# Mutational analysis of a nanobody designed against a helix-turn-helix protein

The target was a helix-turn-helix domain-containing protein, and the sequence used may represent a single domain of it.

Target sequence: MTKVLQLENTNALEFKTEILEGIKVYLNDFVATLQPETDQLLTREQTAKMLSVSLVTLWDWTRKDIIPAYRIGNKIRYKKSEVLKSLNQKNRFD

Starting nanobody (VHH) sequence: QVQLVESGGGLVQAGDSLTLSCAASGRTDSDYEMGWFRQHPGKEREFVASIYLGGGYPYYADSVKGRFTISRDDVKNMVYLQMNSLKPEDTAVYYCAAAEGWAPVNRPSWWDYWGQGTQVTVSS

A model of the two together, with the target as the first chain:
Amino acid sequence: MTKVLQLENTNALEFKTEILEGIKVYLNDFVATLQPETDQLLTREQTAKMLSVSLVTLWDWTRKDIIPAYRIGNKIRYKKSEVLKSLNQKNRFD
Amino acid sequence: QVQLVESGGGLVQAGDSLTLSCAASGRTDSDYEMGWFRQHPGKEREFVASIYLGGGYPYYADSVKGRFTISRDDVKNMVYLQMNSLKPEDTAVYYCAAAEGWAPVNRPSWWDYWGQGTQVTVSS
Repeated sequence: MTKVLQLENTNALEFKTEILEGIKVYLNDFVATLQPETDQLLTREQTAKMLSVSLVTLWDWTRKDIIPAYRIGNKIRYKKSEVLKSLNQKNRFD
Repeated sequence: QVQLVESGGGLVQAGDSLTLSCAASGRTDSDYEMGWFRQHPGKEREFVASIYLGGGYPYYADSVKGRFTISRDDVKNMVYLQMNSLKPEDTAVYYCAAAEGWAPVNRPSWWDYWGQGTQVTVSS
């Protein structure tokens, strides 16, 4: 055990939690500021490929609002950043 | 561009069946979601049923599931809504609708093409 950890376990846990929460906020902001890719609009085909699902599956997810979709004119598009979030939600408890 | 014309509405008794038809023209391919919405008096349009013409399966609102069937005839460019076991609560103006590609079913504003509507009245 290091001297840092000899702080009360409650204080160390609170400090760790606060740091992790701050890192999450910073990473989300940092990713948003980097992103030509997160600003990209994907077609249905590109989105299905990125998610490794069939077009029928993506259609089903779209009609059910499981994955957010947008319109540009009459064309459906998906934001790459939101598609990537959908991949990562498998690794999150919800 | 895409034009939709509904037919088959009318006055029926509770428990009866009715088939609505939607003639579609102006499509250049099969990449359309087509479906039916309805509008009860004094209410907003609500989703009833849809089918993706490019190869999807039908989707239904819970209130009509098991009673209504959407189908299509690609040769005639028709979409049908078979309505069985009709209830007074099914009384509404029924609209055929279409969107290029796919559309969320709970967002009528997403659908670009609408027919004029056909009245279905179910008396008790």

The site on the target comprised helix residues Arg44, Leu55, Val56, Leu58, Trp59, Asp60, Thr62, Arg63 and Lys64, strand residues Tyr70, Arg71 and Ile76, and loop residues Asp65, Ala69, Asn74 and Tyr78. Numbering is sequential along each chain and follows no antibody scheme.

All structures and binding outcomes here are predictions, with no experimental measurements behind them. Each step mutated the binder's complementarity-determining regions (CDRs) in the best design so far, termed the reference.

## Step 1: p.Tyr52Trp, p.Gly55Asn, p.Trp102Tyr and p.Trp110Phe

Three aromatic residues in CDR2 and CDR3 were exchanged for other aromatics, and a CDR2 glycine became asparagine. Their original contacts were unknown, because the starting nanobody could not be placed reliably on the target. According to the model, these mutations likely had no effect on binding, and they were not retained.

The variant could, however, be placed. Binder Trp52 lay against target Trp59, which binder Asn55 only grazed. Binder Tyr102 contacted target Arg44, Leu58, Trp59 and Thr62 and hydrogen-bonded to the backbone of Leu55, while binder Phe110 rested on target Ala69, Tyr70, Arg71 and Ile76. These contacts did not explain the unchanged outcome.

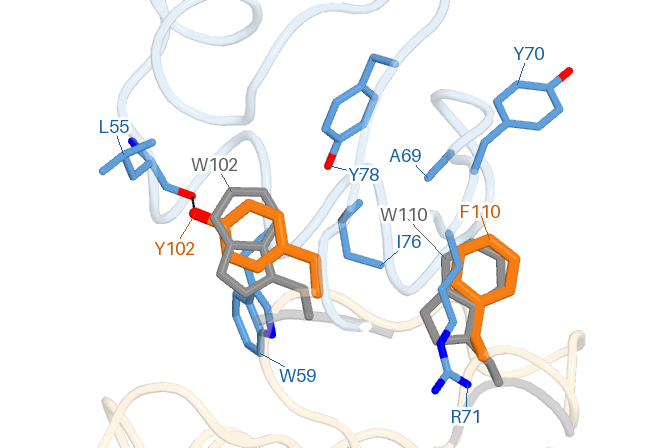
Mutations p.Trp102Tyr and p.Trp110Phe, with old side chains in gray, new ones in orange, and target Leu55, Trp59, Ala69, Tyr70, Arg71, Ile76 and Tyr78 in blue. Only one of the repeated predictions is pictured each time, with dashes for its possible hydrogen bonds; the discussion ignores those that don't recur across predictions.

## Step 2: p.Ile51Asp, p.Glu100Gly, p.Gly101Leu and p.Arg107Gly

CDR2 gained an acid, while CDR3 lost two charges and gained a leucine, all at positions without known contacts. Relative to the reference, the set was predicted to be detrimental to binding. No dependable complex emerged. Position 51 usually faces the nanobody core, where a charge may have been disruptive.

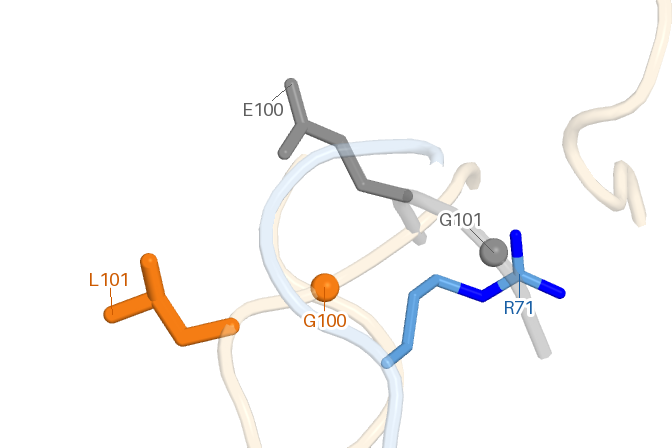
Mutations p.Glu100Gly and p.Gly101Leu near target Arg71, with the old binder superposed on the new pose.

## Step 3: p.Ala103Leu

A small CDR3 residue with undefined partners was enlarged to leucine. Modelled binding was worse than that of the reference. The placement remained uncertain, so crowding by the larger side chain was only a possible explanation.

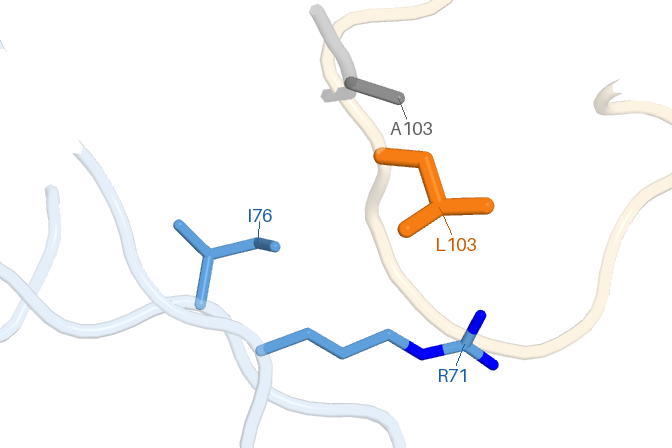
Mutation p.Ala103Leu with target Arg71 and Ile76.

## Step 4: p.Asp31Trp, p.Arg107Tyr, p.Ser109Arg and p.Trp111Gln

Aromatics replaced a CDR1 acid and a CDR3 arginine, and CDR3 also gained an arginine and lost a tryptophan further along. The original residues had no assigned contacts. In the prediction, the binder ended up binding worse. Without a trustworthy complex, the effects of charge and bulk could not be separated.

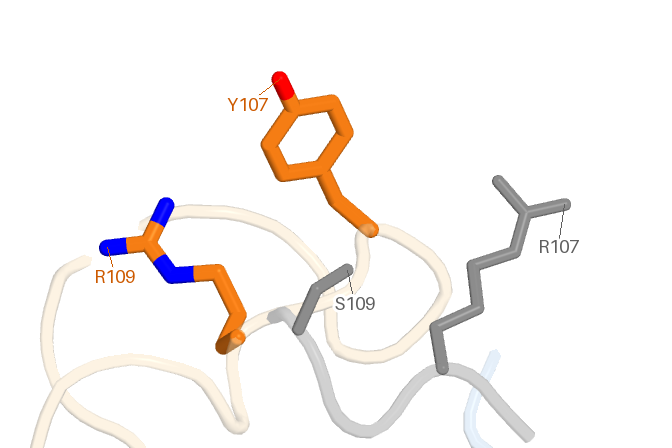
Mutations p.Arg107Tyr and p.Ser109Arg, with the old binder overlaid on the new pose and no target residue near enough to draw.

## Step 5: p.Glu33Leu, p.Tyr57Lys, p.Trp102Ile and p.Ser109Trp

This step removed a CDR1 acid, made a CDR2 tyrosine basic, and removed one CDR3 tryptophan while adding another, again without known prior contacts. Under these mutations, the computed affinity moved downward. Loss of the acid or of aromatic surface may have contributed, but no contacts could be established.

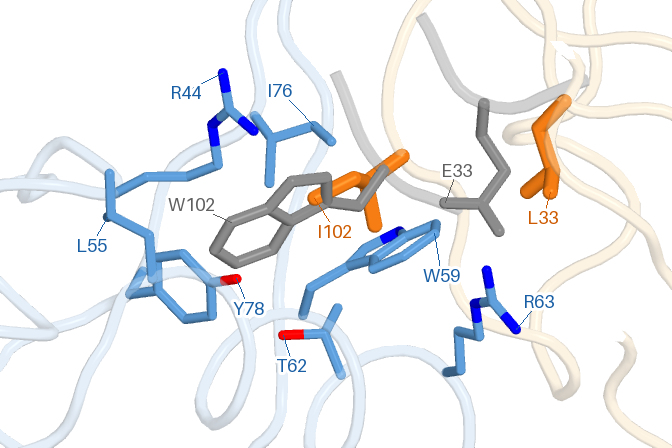
Mutations p.Trp102Ile and p.Glu33Leu with target Arg44, Leu55, Trp59, Thr62, Arg63, Ile76 and Tyr78.

## Step 6: p.Ile51Asn, p.Glu100Gln, p.Trp110Glu and p.Trp111Asp

Amides replaced a CDR2 isoleucine and a CDR3 glutamate, and adjacent CDR3 tryptophans became acids. What the originals touched was unresolved. The model indicated that the combination likely diminished binding. The variant had no reliable placement, and the loss of so much hydrophobic surface may have affected either loop structure or target contact.

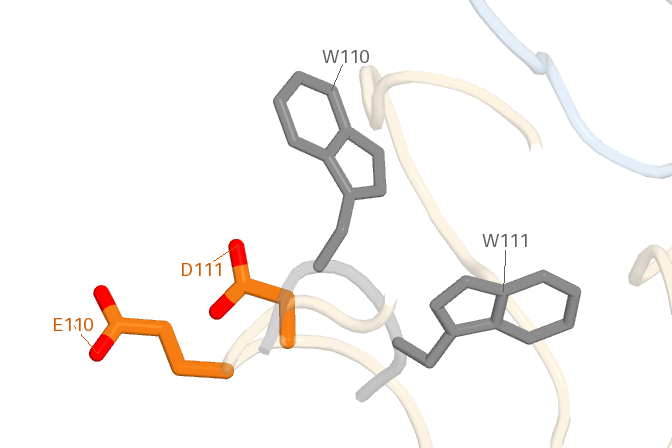
Mutations p.Trp110Glu and p.Trp111Asp, with the old binder superposed on the new pose and no target residue within drawing range.

## Step 7: p.Asp31Glu, p.Gly56Asp, p.Arg107Pro and p.Asp112Asn

A CDR1 acid was lengthened, a CDR2 glycine became acidic, and two CDR3 charges were removed, none with defined partners. These mutations were expected to be detrimental to binding relative to the reference. The interface stayed unresolved, although removing a glycine and adding a proline could each have restricted loop conformation.

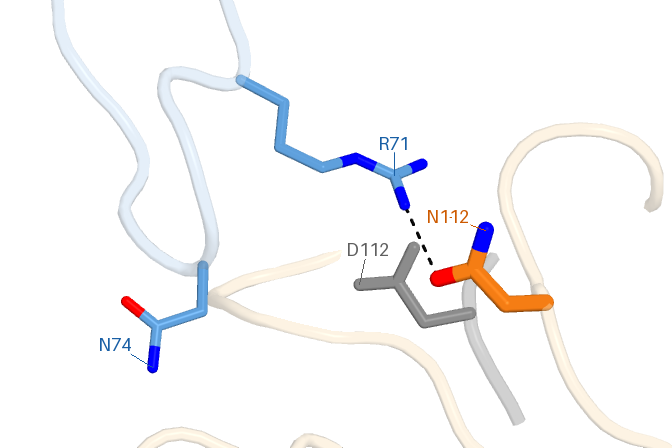
Mutation p.Asp112Asn with target Arg71 and Asn74.

## Step 8: p.Ala103Gly, p.Pro104Tyr, p.Asp112Leu and p.Tyr113Lys

All four mutations fell in CDR3, altering flexibility, bulk and charge at positions with undetermined contacts. Predicted binding was on par with that of the reference, which was kept. Neither design had a credible placement, so the tie said little about tolerance within a formed interface.

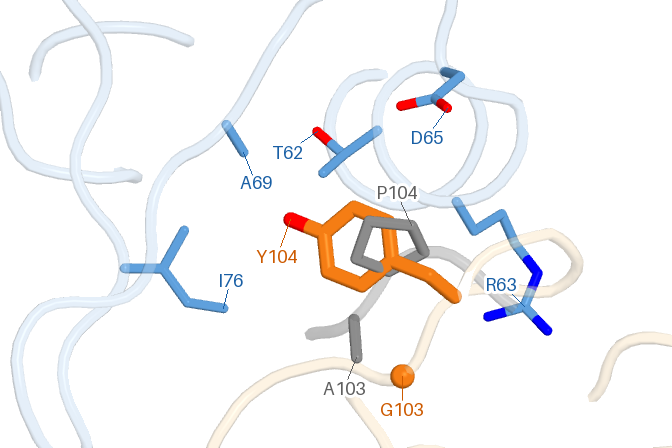
Mutations p.Pro104Tyr and p.Ala103Gly with target Thr62, Arg63, Asp65, Ala69 and Ile76.

## Step 9: p.Ser50Lys

A small hydroxyl residue at the start of CDR2, with no established partner, became a long, basic lysine. The binder ended up binding worse in the model. Added bulk or repulsion from the site's basic residues was a plausible cause, but the complex was too uncertain to tell.

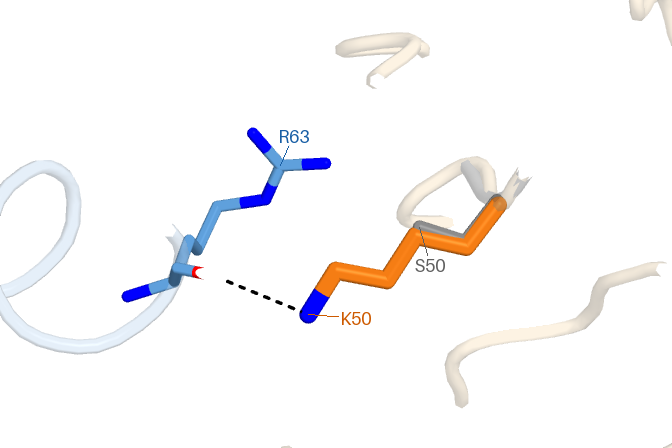
Mutation p.Ser50Lys near target Arg63, with the old binder overlaid on the new pose.

## Step 10: p.Tyr57Asp

A CDR2 tyrosine whose contacts were unknown was replaced by a short acid. The predicted affinity essentially did not move, and the mutation was not kept. No well-defined interface was available to explain this.

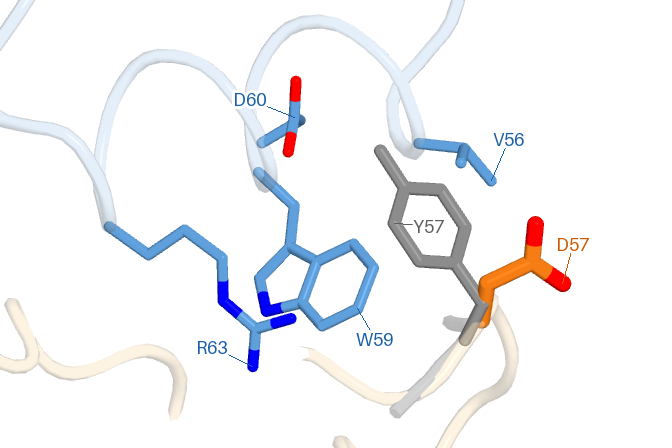
Mutation p.Tyr57Asp with target Val56, Trp59, Asp60 and Arg63.

## Step 11: p.Tyr59Trp

Binder Tyr59 in CDR2, also without assigned contacts, was enlarged to tryptophan. From the model, this likely had no effect on binding. The larger ring did not settle the nanobody's placement, and the reference stood.

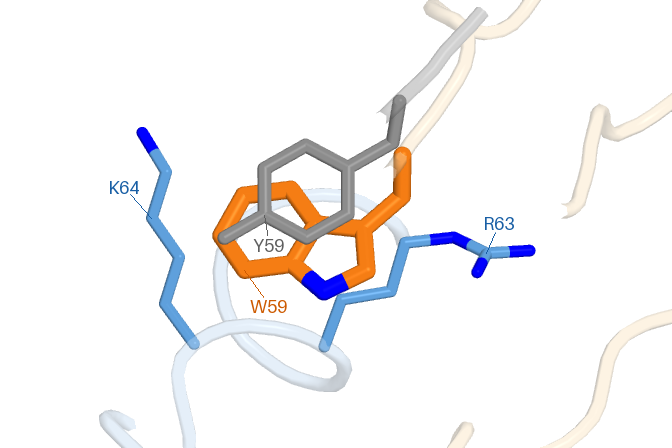
Mutation p.Tyr59Trp with target Arg63 and Lys64.

## Step 12: p.Glu33Arg, p.Tyr59Trp, p.Asn106Leu and p.Tyr113Arg

The same tryptophan was combined with a CDR1 charge reversal and a new leucine and arginine in CDR3, still with no prior contacts defined. The combination was computed to be detrimental to binding, and its placement was unreliable. Because p.Tyr59Trp alone had been neutral, the other mutations were probably involved, perhaps by adding positive charge against an arginine-rich site.

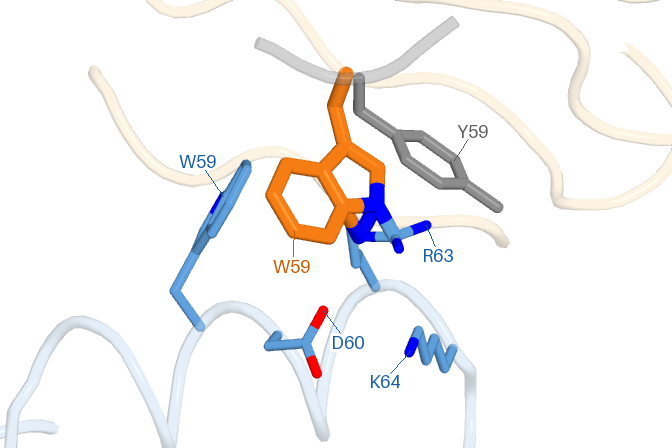
Binder mutation p.Tyr59Trp with target Trp59, Asp60, Arg63 and Lys64.

## Step 13: p.Tyr59Leu

Binder Tyr59, its partners still unknown, was changed to the smaller, aliphatic leucine. Predicted binding was better than that of the reference, and this variant replaced the starting design in that role.

The nanobody now had a defined placement, with binder Leu59 against target Arg63 and Lys64. Both residues have hydrocarbon stems that can accommodate a nonpolar neighbor. In this background, leucine may have fitted them more readily than tyrosine or tryptophan did.

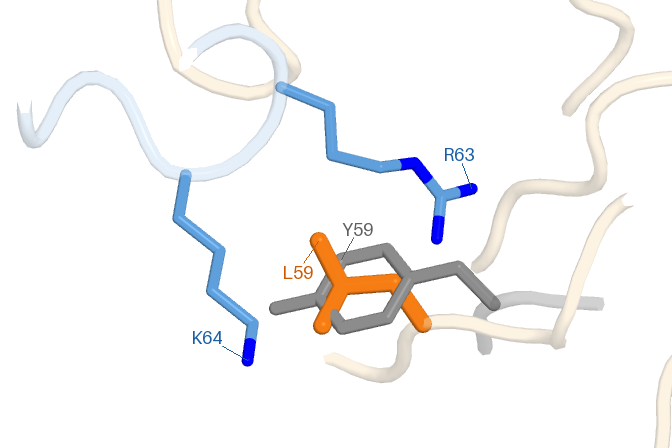
Mutation p.Tyr59Leu with target Arg63 and Lys64.

## Step 14: p.Tyr57Trp

Binder Tyr57 in CDR2, which lay against target Trp59 and hydrogen-bonded through its backbone to target Arg63, became tryptophan. The binder ended up binding better in the prediction, and the mutation was carried forward.

Binder Trp57 preserved those interactions and also reached target Val56 and Asp60. Elsewhere, target Arg63 lost its salt bridge with binder Glu33 and its hydrogen bonding with binder Ser50. Broader coverage of the helix by the indole ring apparently outweighed these losses.

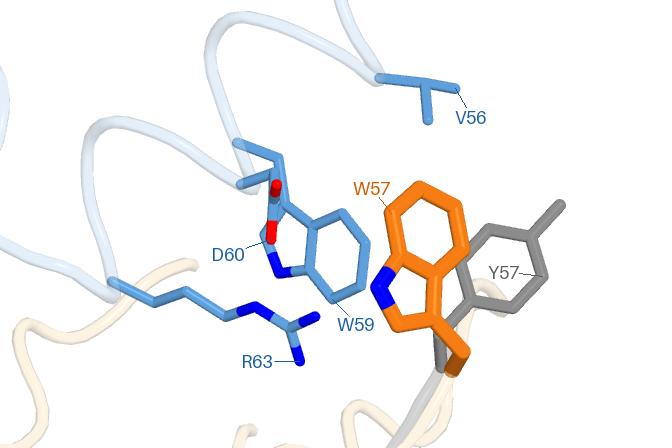
Mutation p.Tyr57Trp with target Val56, Trp59, Asp60 and Arg63.

## Step 15: p.Leu59Tyr, p.Glu100Arg, p.Ala103Thr and p.Pro108Leu

Binder Leu59, which contacted target Arg63 and Lys64, reverted to tyrosine alongside three CDR3 mutations. Binder Glu100 had only brushed target Asn74, binder Ala103 had scarcely reached target Arg63, and binder Pro108 had no persistent partner. Under these mutations, the modelled affinity moved upward, and all four entered the reference.

Binder Tyr59 rested against target Trp59 and Lys64. Binder Arg100 lay along target Asn74 and hydrogen-bonded to its backbone, and the backbone of binder Thr103 hydrogen-bonded to target Arg63. Binder Leu108 made no lasting contact. Target Arg63 also gained packing and a salt bridge with binder Glu33 and a hydrogen bond with binder Ser50. In exchange, binder Trp57 lost its contact with target Asp60 and its backbone bond to target Arg63, and binder Trp110 left target Ala69.

The reorganized polar network may have accounted for the gain, but no single mutation could be credited. In particular, the step did not establish that tyrosine was preferable to leucine at binder position 59.

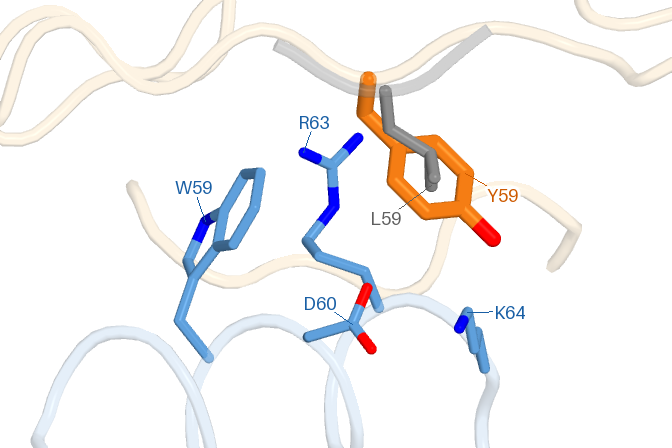
Mutation p.Leu59Tyr with target Trp59, Asp60, Arg63 and Lys64, with the old binder superposed on the new pose.

## Step 16: p.Glu33Leu

Leucine replaced binder Glu33 in CDR1, which hydrogen-bonded to target Trp59 and formed both close packing and a salt bridge with target Arg63. According to the model, the mutation likely diminished binding by a large margin, and it was discarded.

Binder Leu33 made only glancing contact with target Trp59. Hydrogen bonds were also lost between binder Ser50 and target Arg63, binder Arg100 and the target Asn74 backbone, and the binder Gly101 backbone and target Arg44. A leucine side chain can neither accept a hydrogen bond nor pair with a charge, and the wider losses suggested that the carboxylate had helped to align the interface.

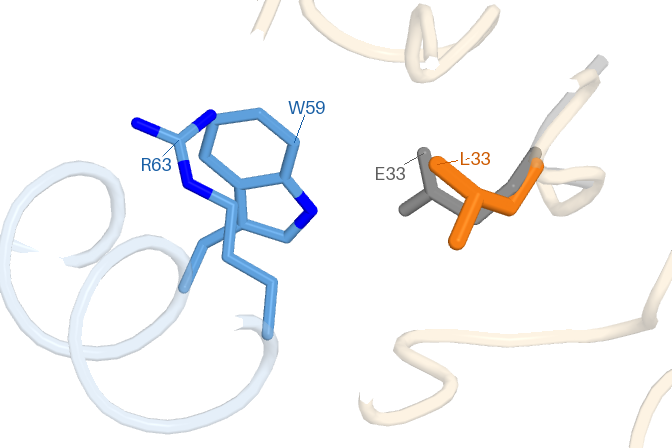
Mutation p.Glu33Leu with target Trp59 and Arg63.

## Step 17: p.Tyr52Phe

This mutation removed only the hydroxyl of binder Tyr52, a CDR2 residue lying against target Trp59. Relative to the reference, it was predicted to be strongly detrimental to binding and was not retained.

Binder Phe52 still contacted target Trp59, but binder Arg100 lost its hydrogen bond to the target Asn74 backbone, and binder Pro104 parted from target Asp65. The local contacts did not explain so large an effect. The hydroxyl may have supported the binder's own loop arrangement.

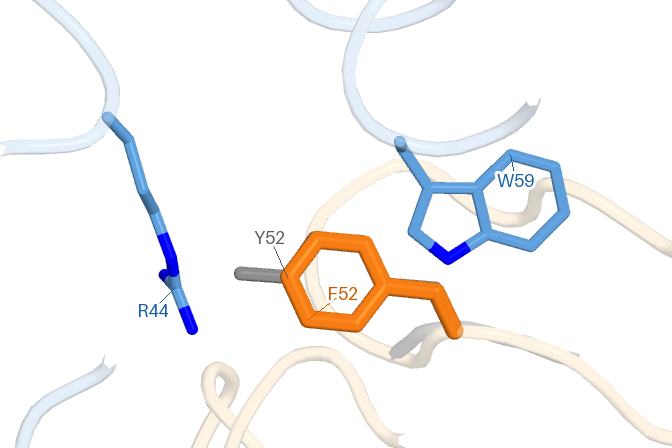
Mutation p.Tyr52Phe with target Arg44 and Trp59.

## Final design: p.Tyr57Trp, p.Glu100Arg, p.Ala103Thr and p.Pro108Leu

The best design was that of step 15. It had a confidently modelled interface and far better predicted binding than the starting nanobody.

Final sequence: QVQLVESGGGLVQAGDSLTLSCAASGRTDSDYEMGWFRQHPGKEREFVASIYLGGGWPYYADSVKGRFTISRDDVKNMVYLQMNSLKPEDTAVYYCAAARGWTPVNRLSWWDYWGQGTQVTVSS

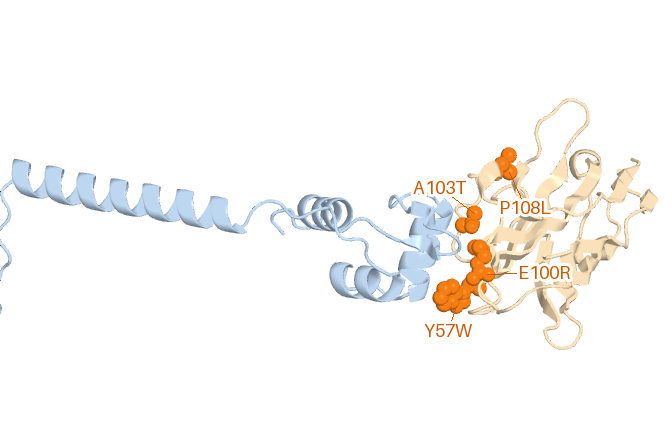
The whole final complex, with the target in pale blue, the binder in pale orange, and side chains that differ from the start as orange spheres.

## Binder features favored by the predictions

The predictions favored aromatic side chains around target Trp59, supplied by binder Tyr52, Trp57, Tyr59 and Trp102. Single mutations supported tyrosine over phenylalanine at position 52 and tryptophan over tyrosine at 57, whereas both leucine and tyrosine appeared at 59 in improved designs. Binder Trp110 covered a second patch, formed by target Tyr70, Arg71 and Ile76.

They also favored polar partners for target Arg63: an acid at binder position 33, a small hydroxyl residue at 50, and the backbone of Thr103 and Val105. Salt bridges joined binder Asp31 to target Arg44, binder Arg107 to target Asp65, and binder Asp112 to target Arg71, while binder Arg100 engaged target Asn74, although none of these four positions was tested alone.

The changes most clearly disfavored were replacing the binder's Glu33 with leucine and removing its Tyr52 hydroxyl. Lysine at position 50 and leucine at 103 also lowered predicted binding in the starting background, as did mutation sets that placed nonaromatic residues at 102 or 110.